Substitutions in a nanobody against the FdxN element excision controlling factor protein

The target is the FdxN element excision controlling factor protein from Cyanobacteriota.

Target sequence: MDKVTHYRQVIKEIIHQHSRYSPSQKDCDTLGIIDEASDNYLLVDVGWYDSKRTHFVILHLRIVEQKIYVEWDGLESGVTRILLDKGVPKDDIILGFIRPEKRDLIDFSLI

Starting nanobody sequence: EVQLVESGGGVVQPGGSLRLSCAASGFSILVKNMSWVRQAPGKGPEWVSSIAQGSDITLYADSVKGRFTISRDNSKNTLYLQMNSLRPEDTALYYCARDAYRFYSGRFSVSSQGTLVTVSS

This is the structural model for those sequences.
């Protein structure tokens, strides 16, 4: 299995594990959106919380040039830790939400 | 362990300024969405301001726009709230928080204990 096929499998596991539908009107749905054609993977909260409209990207991962770009990470534990624990090498994880010149400031031991 | 410790509260006259600080340990504030929240006496929590992971994107409640500025210093792992043109209605317990899942949601997984800001003549 090549590494990009492996990365897709890892990302889809993460999306499935964090997707949920809420039957209660007190919570929103967390939709898992998987587009392998463009290699874009999202979790989106959609619904109403009390009287407030919720429509929000919680997670956006994509694969670009055989690396995983974290475009938005709204997971409490952080998706980068999850990726590392699933065997994705640190050098193949790019924090896309951070400007490139600031990425050297990130200590991966604190993620 | 994850901790948030705030400081900088006090008593100030209307029109005055204060700067609140919130030092984080156990995680990097650059990779998380961070917020300031206040709770006035006898009222529920009110979201004040947020700053997004990795960027300079900031949001403010309408009641504080133009007067308050949220910022962070990544080298000190510290979040700030600069409060200017303070009014009596800004009197509250102020605390910082890390957003759980949702930027702008007001749902927090970790928060500090709070520092009292009193604005009175």

All structures and outcomes below are computed predictions, and none has been tested in the laboratory.

1. The first mutant carries Y104H, replacing a binder tyrosine that rests against target F56. It ranks level with the starting design, which remains the baseline. The histidine makes no lasting contact with the target, so the contact between the two aromatic rings probably contributes little.

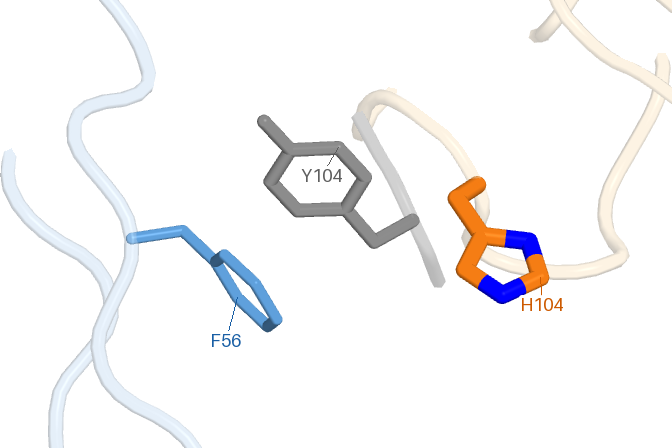
Binder substitution Y104H beside target F56, with the old side chain in gray, the new one in orange and the target in blue. Only one of the repeated predictions is pictured each time, with dashes for its possible hydrogen bonds; the description keeps to bonds found in a majority of the models.

2. A100L enlarges a binder alanine that only grazes target E76. The calculation shows no preference, and the alanine stays. The leucine lies against E76 and binder Y101 settles onto target I58, but this closer fit seems to add little, perhaps because leucine offers nothing to the glutamate's charge.

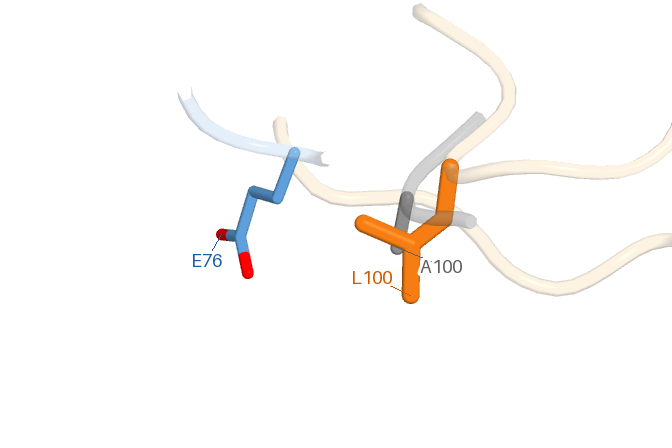
Binder substitution A100L beside target E76.

3. Q53R replaces a binder glutamine that lies against target W72, D73 and F97 and hydrogen-bonds to the D73 backbone. The mutant ranks far lower and is discarded. It cannot be placed on the target with confidence, so its contacts are unknown. A longer, charged side chain may fit poorly where a neutral amide combines aromatic contacts with a backbone hydrogen bond.

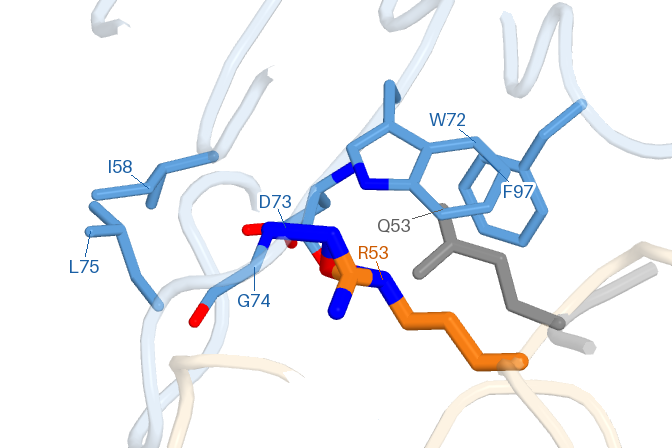
Binder substitution Q53R with target W72, D73 and F97.

4. F103V shrinks a binder phenylalanine that has no consistent partner on the target. The ranking is essentially unchanged, as is the baseline. Valine finds no partner either, suggesting that the ring is dispensable in this design.

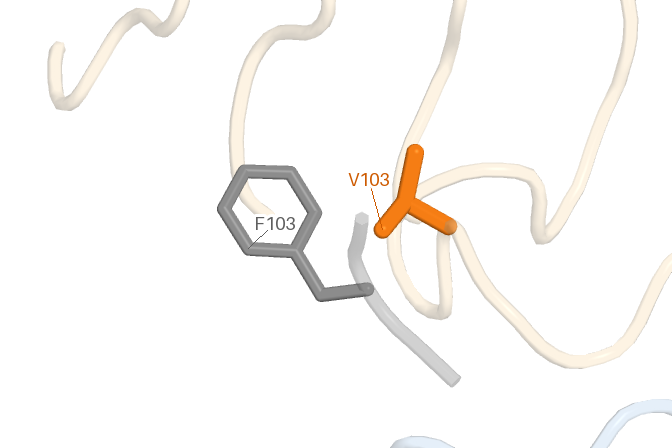
F103V, with the old binder superposed on the new pose and no target residue near enough to draw.

5. F103P puts proline in place of the same unengaged phenylalanine. The calculation rates the two about equally, and F103 is retained. The proline touches target F56 and W72, while binder A52 loses its contact with W72. The gain and the loss may cancel.

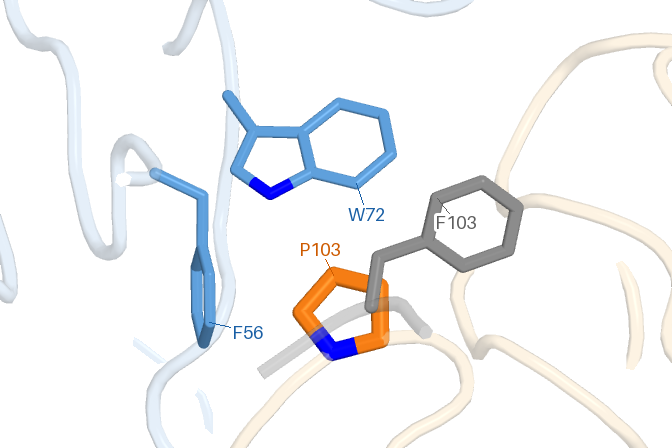
Binder substitution F103P with target F56 and W72.

6. F103Y adds a hydroxyl group to that free ring. This mutant ties with the baseline and is not adopted. Although tyrosine can form hydrogen bonds, it makes no persistent contact with the target here.

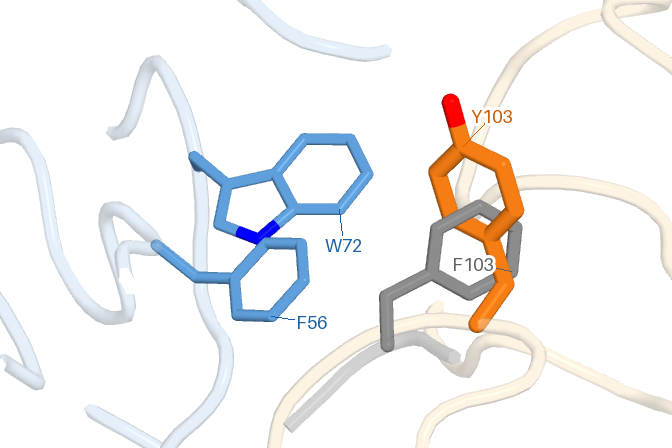
Binder substitution F103Y with target F56 and W72.

7. S28P replaces a binder serine that brushes target L110. The predicted stability of the complex stays about the same, so serine is kept. Proline sits against target L110 and I111. Any benefit from this nonpolar contact may be offset by proline's restricted backbone and lack of an amide hydrogen.

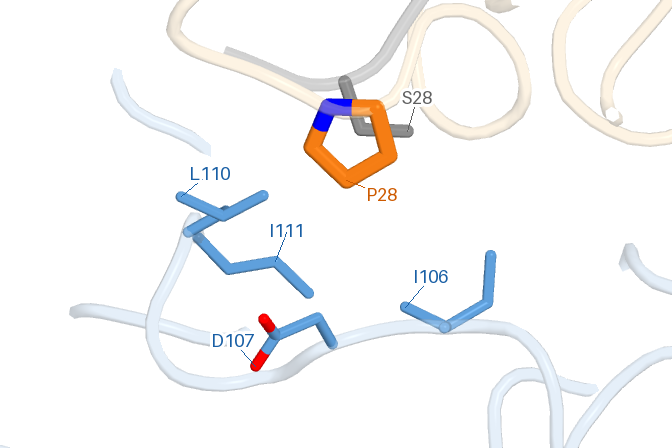
Binder substitution S28P with target I106, L110 and I111.

8. Y101V replaces a binder tyrosine in marginal contact with target I58 and G74. The mutant ranks neither higher nor lower, and the baseline stands. Valine fits against target F56, I58 and G74, but closer nonpolar contact alone appears insufficient at this position.

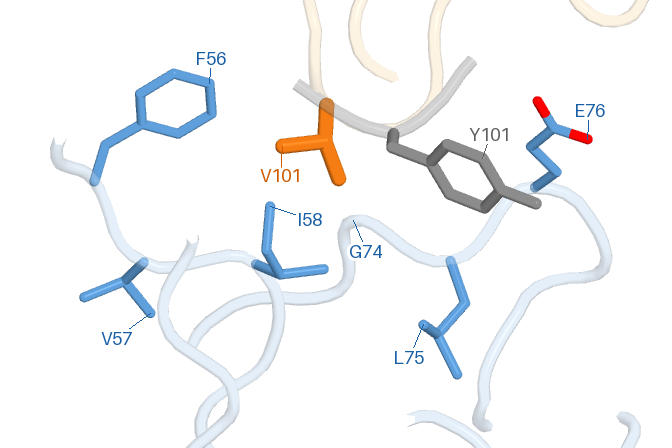
Binder substitution Y101V with target F56, I58 and G74.

9. This mutant combines K32R, Y104H and G106L. Binder K32 skims the target loop from L75 to G78, Y104 rests on target F56, and G106 has no regular partner. The combination is favored by the calculation and becomes the baseline. R32 hydrogen-bonds to the backbone of target E76 and I111, while H104 and L106 make no lasting contact. Arginine's guanidinium group can donate to several carbonyl oxygens at once, which offers a plausible explanation. However, only Y104H has been tried alone, to no effect, so the gain cannot be assigned to one substitution.

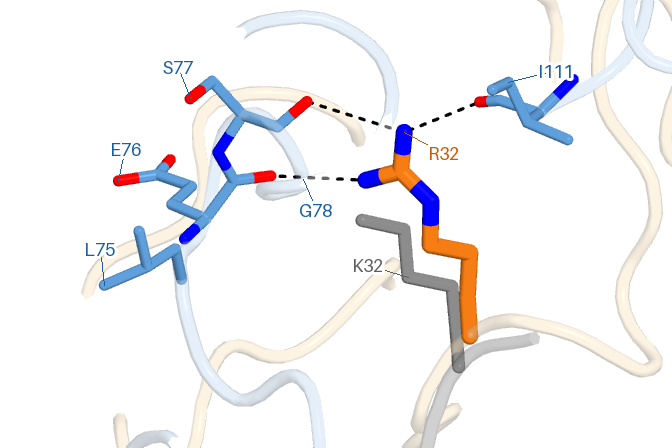
Binder substitution K32R with target L75 to G78 and I111.

10. N33F replaces a binder asparagine that lies against target W72. The substitution is predicted to destabilize the complex and is dropped. The phenylalanine does not engage the target, and W72 loses contact with binder Q53 while gaining it with binder I57. The ring may be too bulky to preserve the arrangement around this tryptophan.

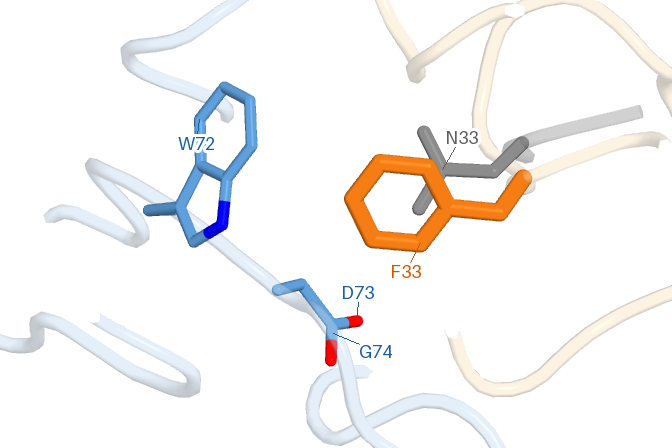
Binder substitution N33F with target W72, D73 and G74.

11. R32Y exchanges the binder arginine that hydrogen-bonds to the backbone of target E76 and I111. The mutant ranks lower, and arginine stays. Tyrosine only brushes target E76, S77 and I111. Its rigid ring and single hydroxyl probably cannot reproduce the bonds made by the flexible arginine.

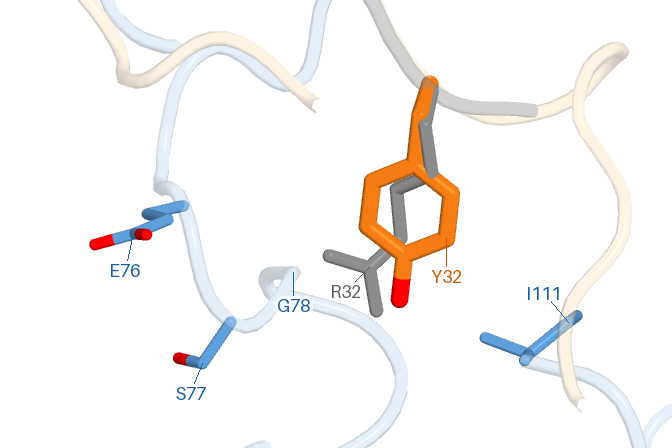
Binder substitution R32Y with target E76, S77 and I111.

12. G26L, F27Y and V31I are introduced together. Binder G26 and F27 both graze target L110, F27 also grazes I111, and binder V31 sits against target F97 and I106. The calculation strongly disfavors the mutant, which is set aside. L26 and Y27 reach L110 only lightly, while I31 keeps F97 but trades I106 for I111. These modest changes do not explain so large a drop or show which substitution causes it.

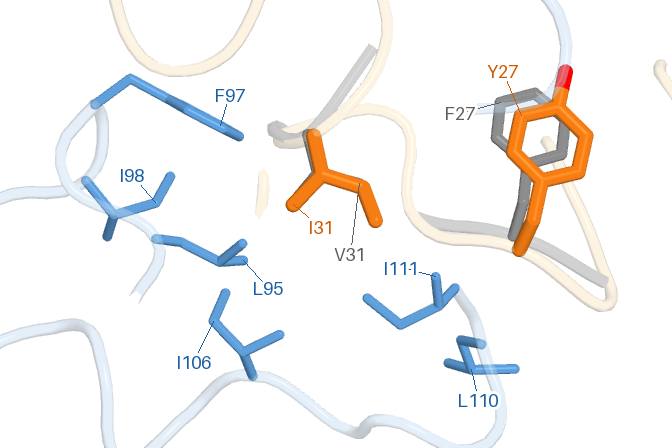
Binder substitutions V31I and F27Y with target F97, I106, L110 and I111.

13. Y101R replaces a binder tyrosine that now rests on target I58 and G74, with a main-chain hydrogen bond to G74. The mutant ranks higher and is carried forward as the baseline. Arginine keeps the I58 contact, hydrogen-bonds to target T30 and forms a salt bridge with target D45. Since valine made no difference here in the starting design, the likely advantage is a long side chain whose positive tip reaches these polar strand residues.

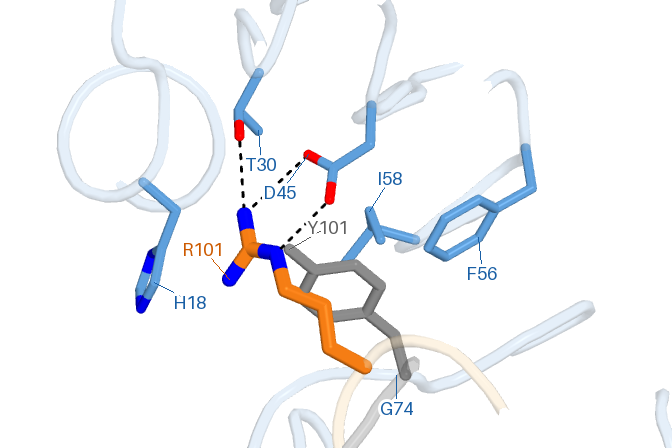
Binder substitution Y101R with target T30, D45, I58 and G74.

14. S28L replaces a binder serine whose backbone now hydrogen-bonds to that of target L110. The substitution is predicted to stabilize the complex and enters the baseline. Leucine preserves the bond and adds contact with target I106 and L110. Unlike the proline tried earlier, it supplies nonpolar surface with an ordinary backbone, which may account for the gain. The interface also changes elsewhere: binder L30 leaves target I106, and binder R101 loses its bonds to target T30 and D45. Binder R102 now bonds to T30 and touches target I58, while binder F103 reaches target C28.

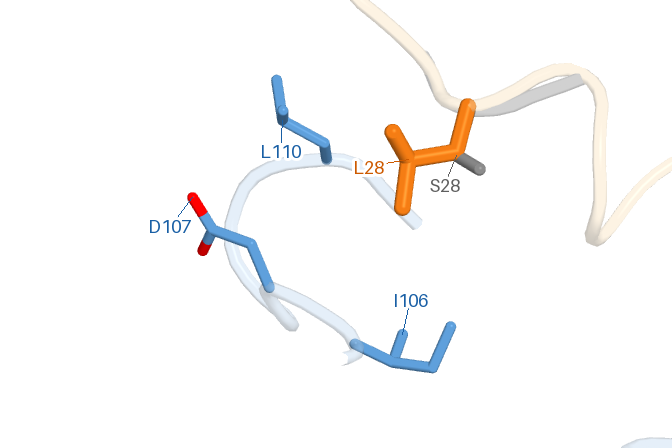
Binder substitution S28L with target I106, D107 and L110.

15. F103P is tested on the new baseline, where the binder phenylalanine lies against target C28, D45 and Y49. The ranking hardly moves, and F103 remains. Proline touches target F56, and binder R101 regains target T30, D45 and I58. In exchange, binder A100 leaves target E76, and binder R102 and H104 lose their hydrogen bonds to target T30 and T54, respectively. This binder loop appears to have alternative arrangements of similar merit.

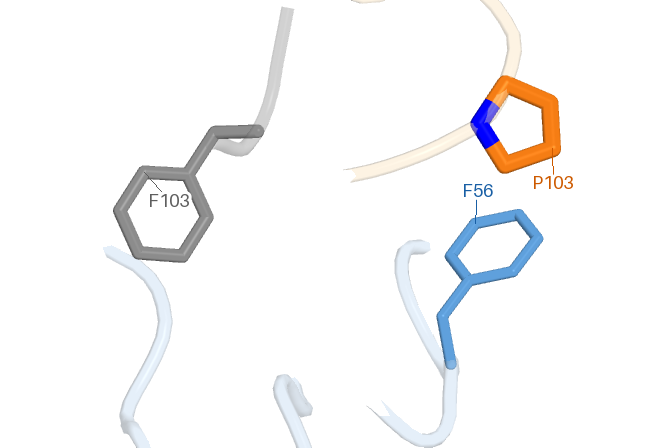
F103P beside target F56, with the old binder superposed on the new pose.

16. N33W places tryptophan where the binder asparagine meets target W72. The mutant falls far below the baseline and is rejected. The new ring still touches W72, and binder R101 gains target F56, but binder V31 loses target I106. Together with N33F, this suggests that position 33 accommodates large aromatic side chains poorly, whether or not they reach W72.

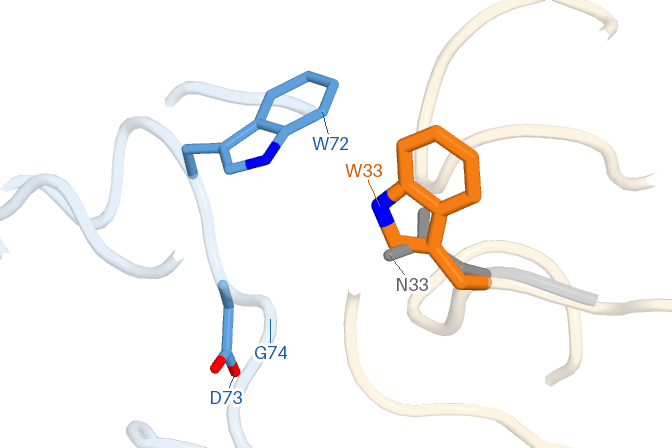
Binder substitution N33W with target W72, D73 and G74.

17. S109D replaces a binder serine that hydrogen-bonds to target E76. It is predicted to destabilize the complex greatly, so serine is retained. Aspartate holds no contact with the target, and the nanobody shifts position. Binder R32 loses its bonds to the backbone of target E76 and S77, binder V31 leaves target I106, and binder R101 moves against target G74 and L75. Repulsion between the aspartate and E76 is a likely cause.

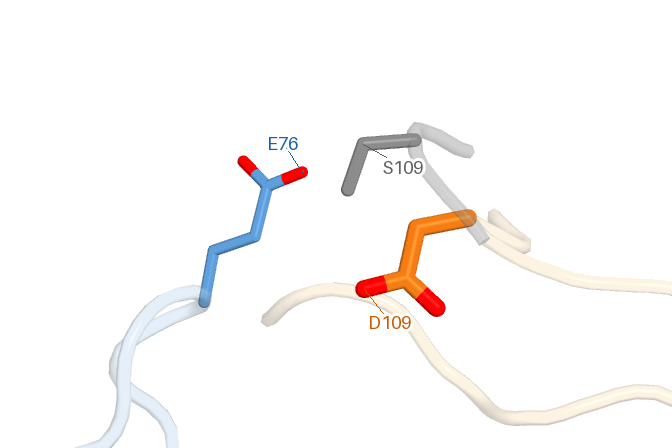
Binder substitution S109D beside target E76.

18. V31M, R32S and A100S are combined. In the baseline, V31 nestles against target F97, I106 and I111, R32 bonds to the backbone of target E76 and S77, and A100 rests on E76. The mutant is strongly disfavored and is not kept. Methionine touches target L95, F97 and I111, S32 has no lasting partner, and S100 only skims target G74 to E76. The binder shifts, losing the backbone bond from L28 to target L110 and the contacts from R102 to target T30 and I58, while R101 gains I58 and F103 gains target F56. Serine is probably too short to replace R32, though the other substitutions may share the blame.

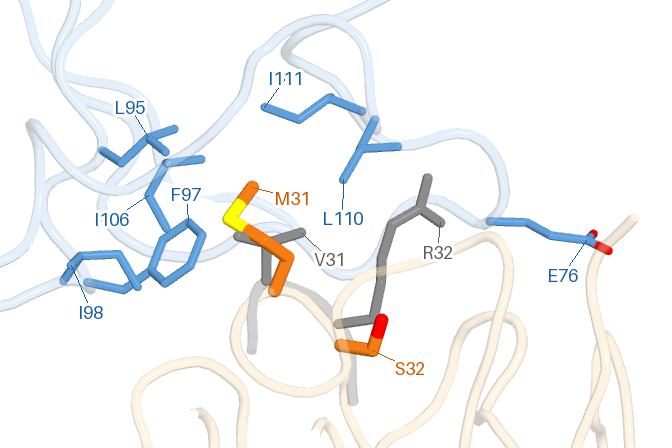
Binder substitutions V31M and R32S with target E76, L95, F97, I106 and I111.

19. L28F, A52S and G54D are made together. Binder L28 contacts target I106 and L110 and shares a backbone bond with L110, A52 lies on target W72, and G54 grazes target F97 and I98. The mutant ranks much lower, leaving the baseline in place. No reliable binding orientation emerges, so contacts cannot explain the result. Extra bulk at 28, a hydroxyl beside W72 and a charge near nonpolar F97 and I98 are all possible causes.

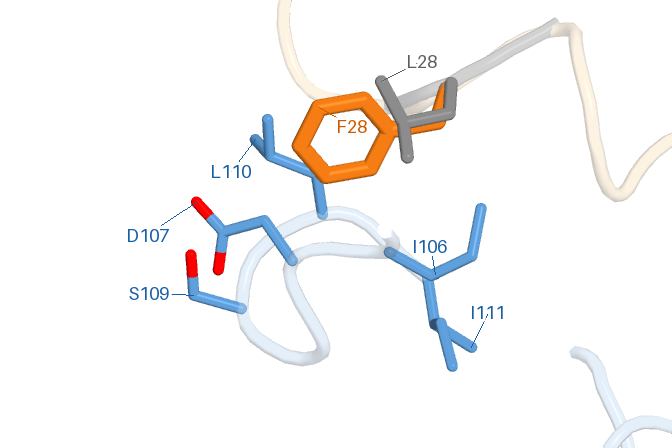
L28F near target I106, L110 and I111, with the mutant superposed on the earlier design's pose.

The best design is mutant 14, which carries S28L, K32R, Y101R, Y104H and G106L. It ranks far higher than the starting nanobody, and its interface is predicted with confidence.

Final nanobody sequence: EVQLVESGGGVVQPGGSLRLSCAASGFLILVRNMSWVRQAPGKGPEWVSSIAQGSDITLYADSVKGRFTISRDNSKNTLYLQMNSLRPEDTALYYCARDARRFHSLRFSVSSQGTLVTVSS

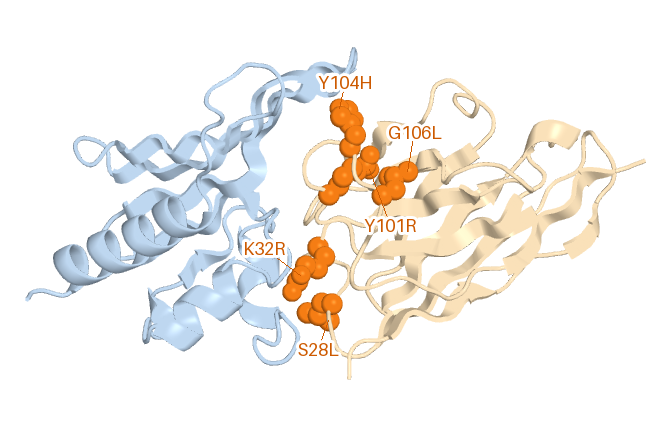
The final complex, with the target in pale blue, the binder in pale orange and side chains that differ from the start as orange spheres.

The predictions favor a binder that covers the nonpolar target residues F97, I98, I106, L110 and I111 with aliphatic side chains, here binder L28, L30 and V31. Around target W72, the favored design has small or neutral residues: binder N33, A52 and Q53, the last also bonding to the target D73 backbone. At target E76 and S77, the calculation prefers hydrogen-bond donors, with binder R32 reaching the backbone and binder S109 pairing with the glutamate.

Target T30 and D45 appear to suit an arginine from the binder's long loop. Y101R is favored, although its neighbor R102 makes those bonds in the final model. Binder F103 rests on target C28, D45 and Y49, and binder H104 meets target Y49, K52 and T54, but the single substitutions tried at these two positions leave the ranking about the same.

The predictions argue against large aromatics at binder position 33, arginine at 53, tyrosine at 32 and a negative charge at 109. Added contact alone often brings no gain, and the calculation tends to favor designs that add matching chemistry while keeping the hydrogen bonds to the backbone of target D73, E76 and L110.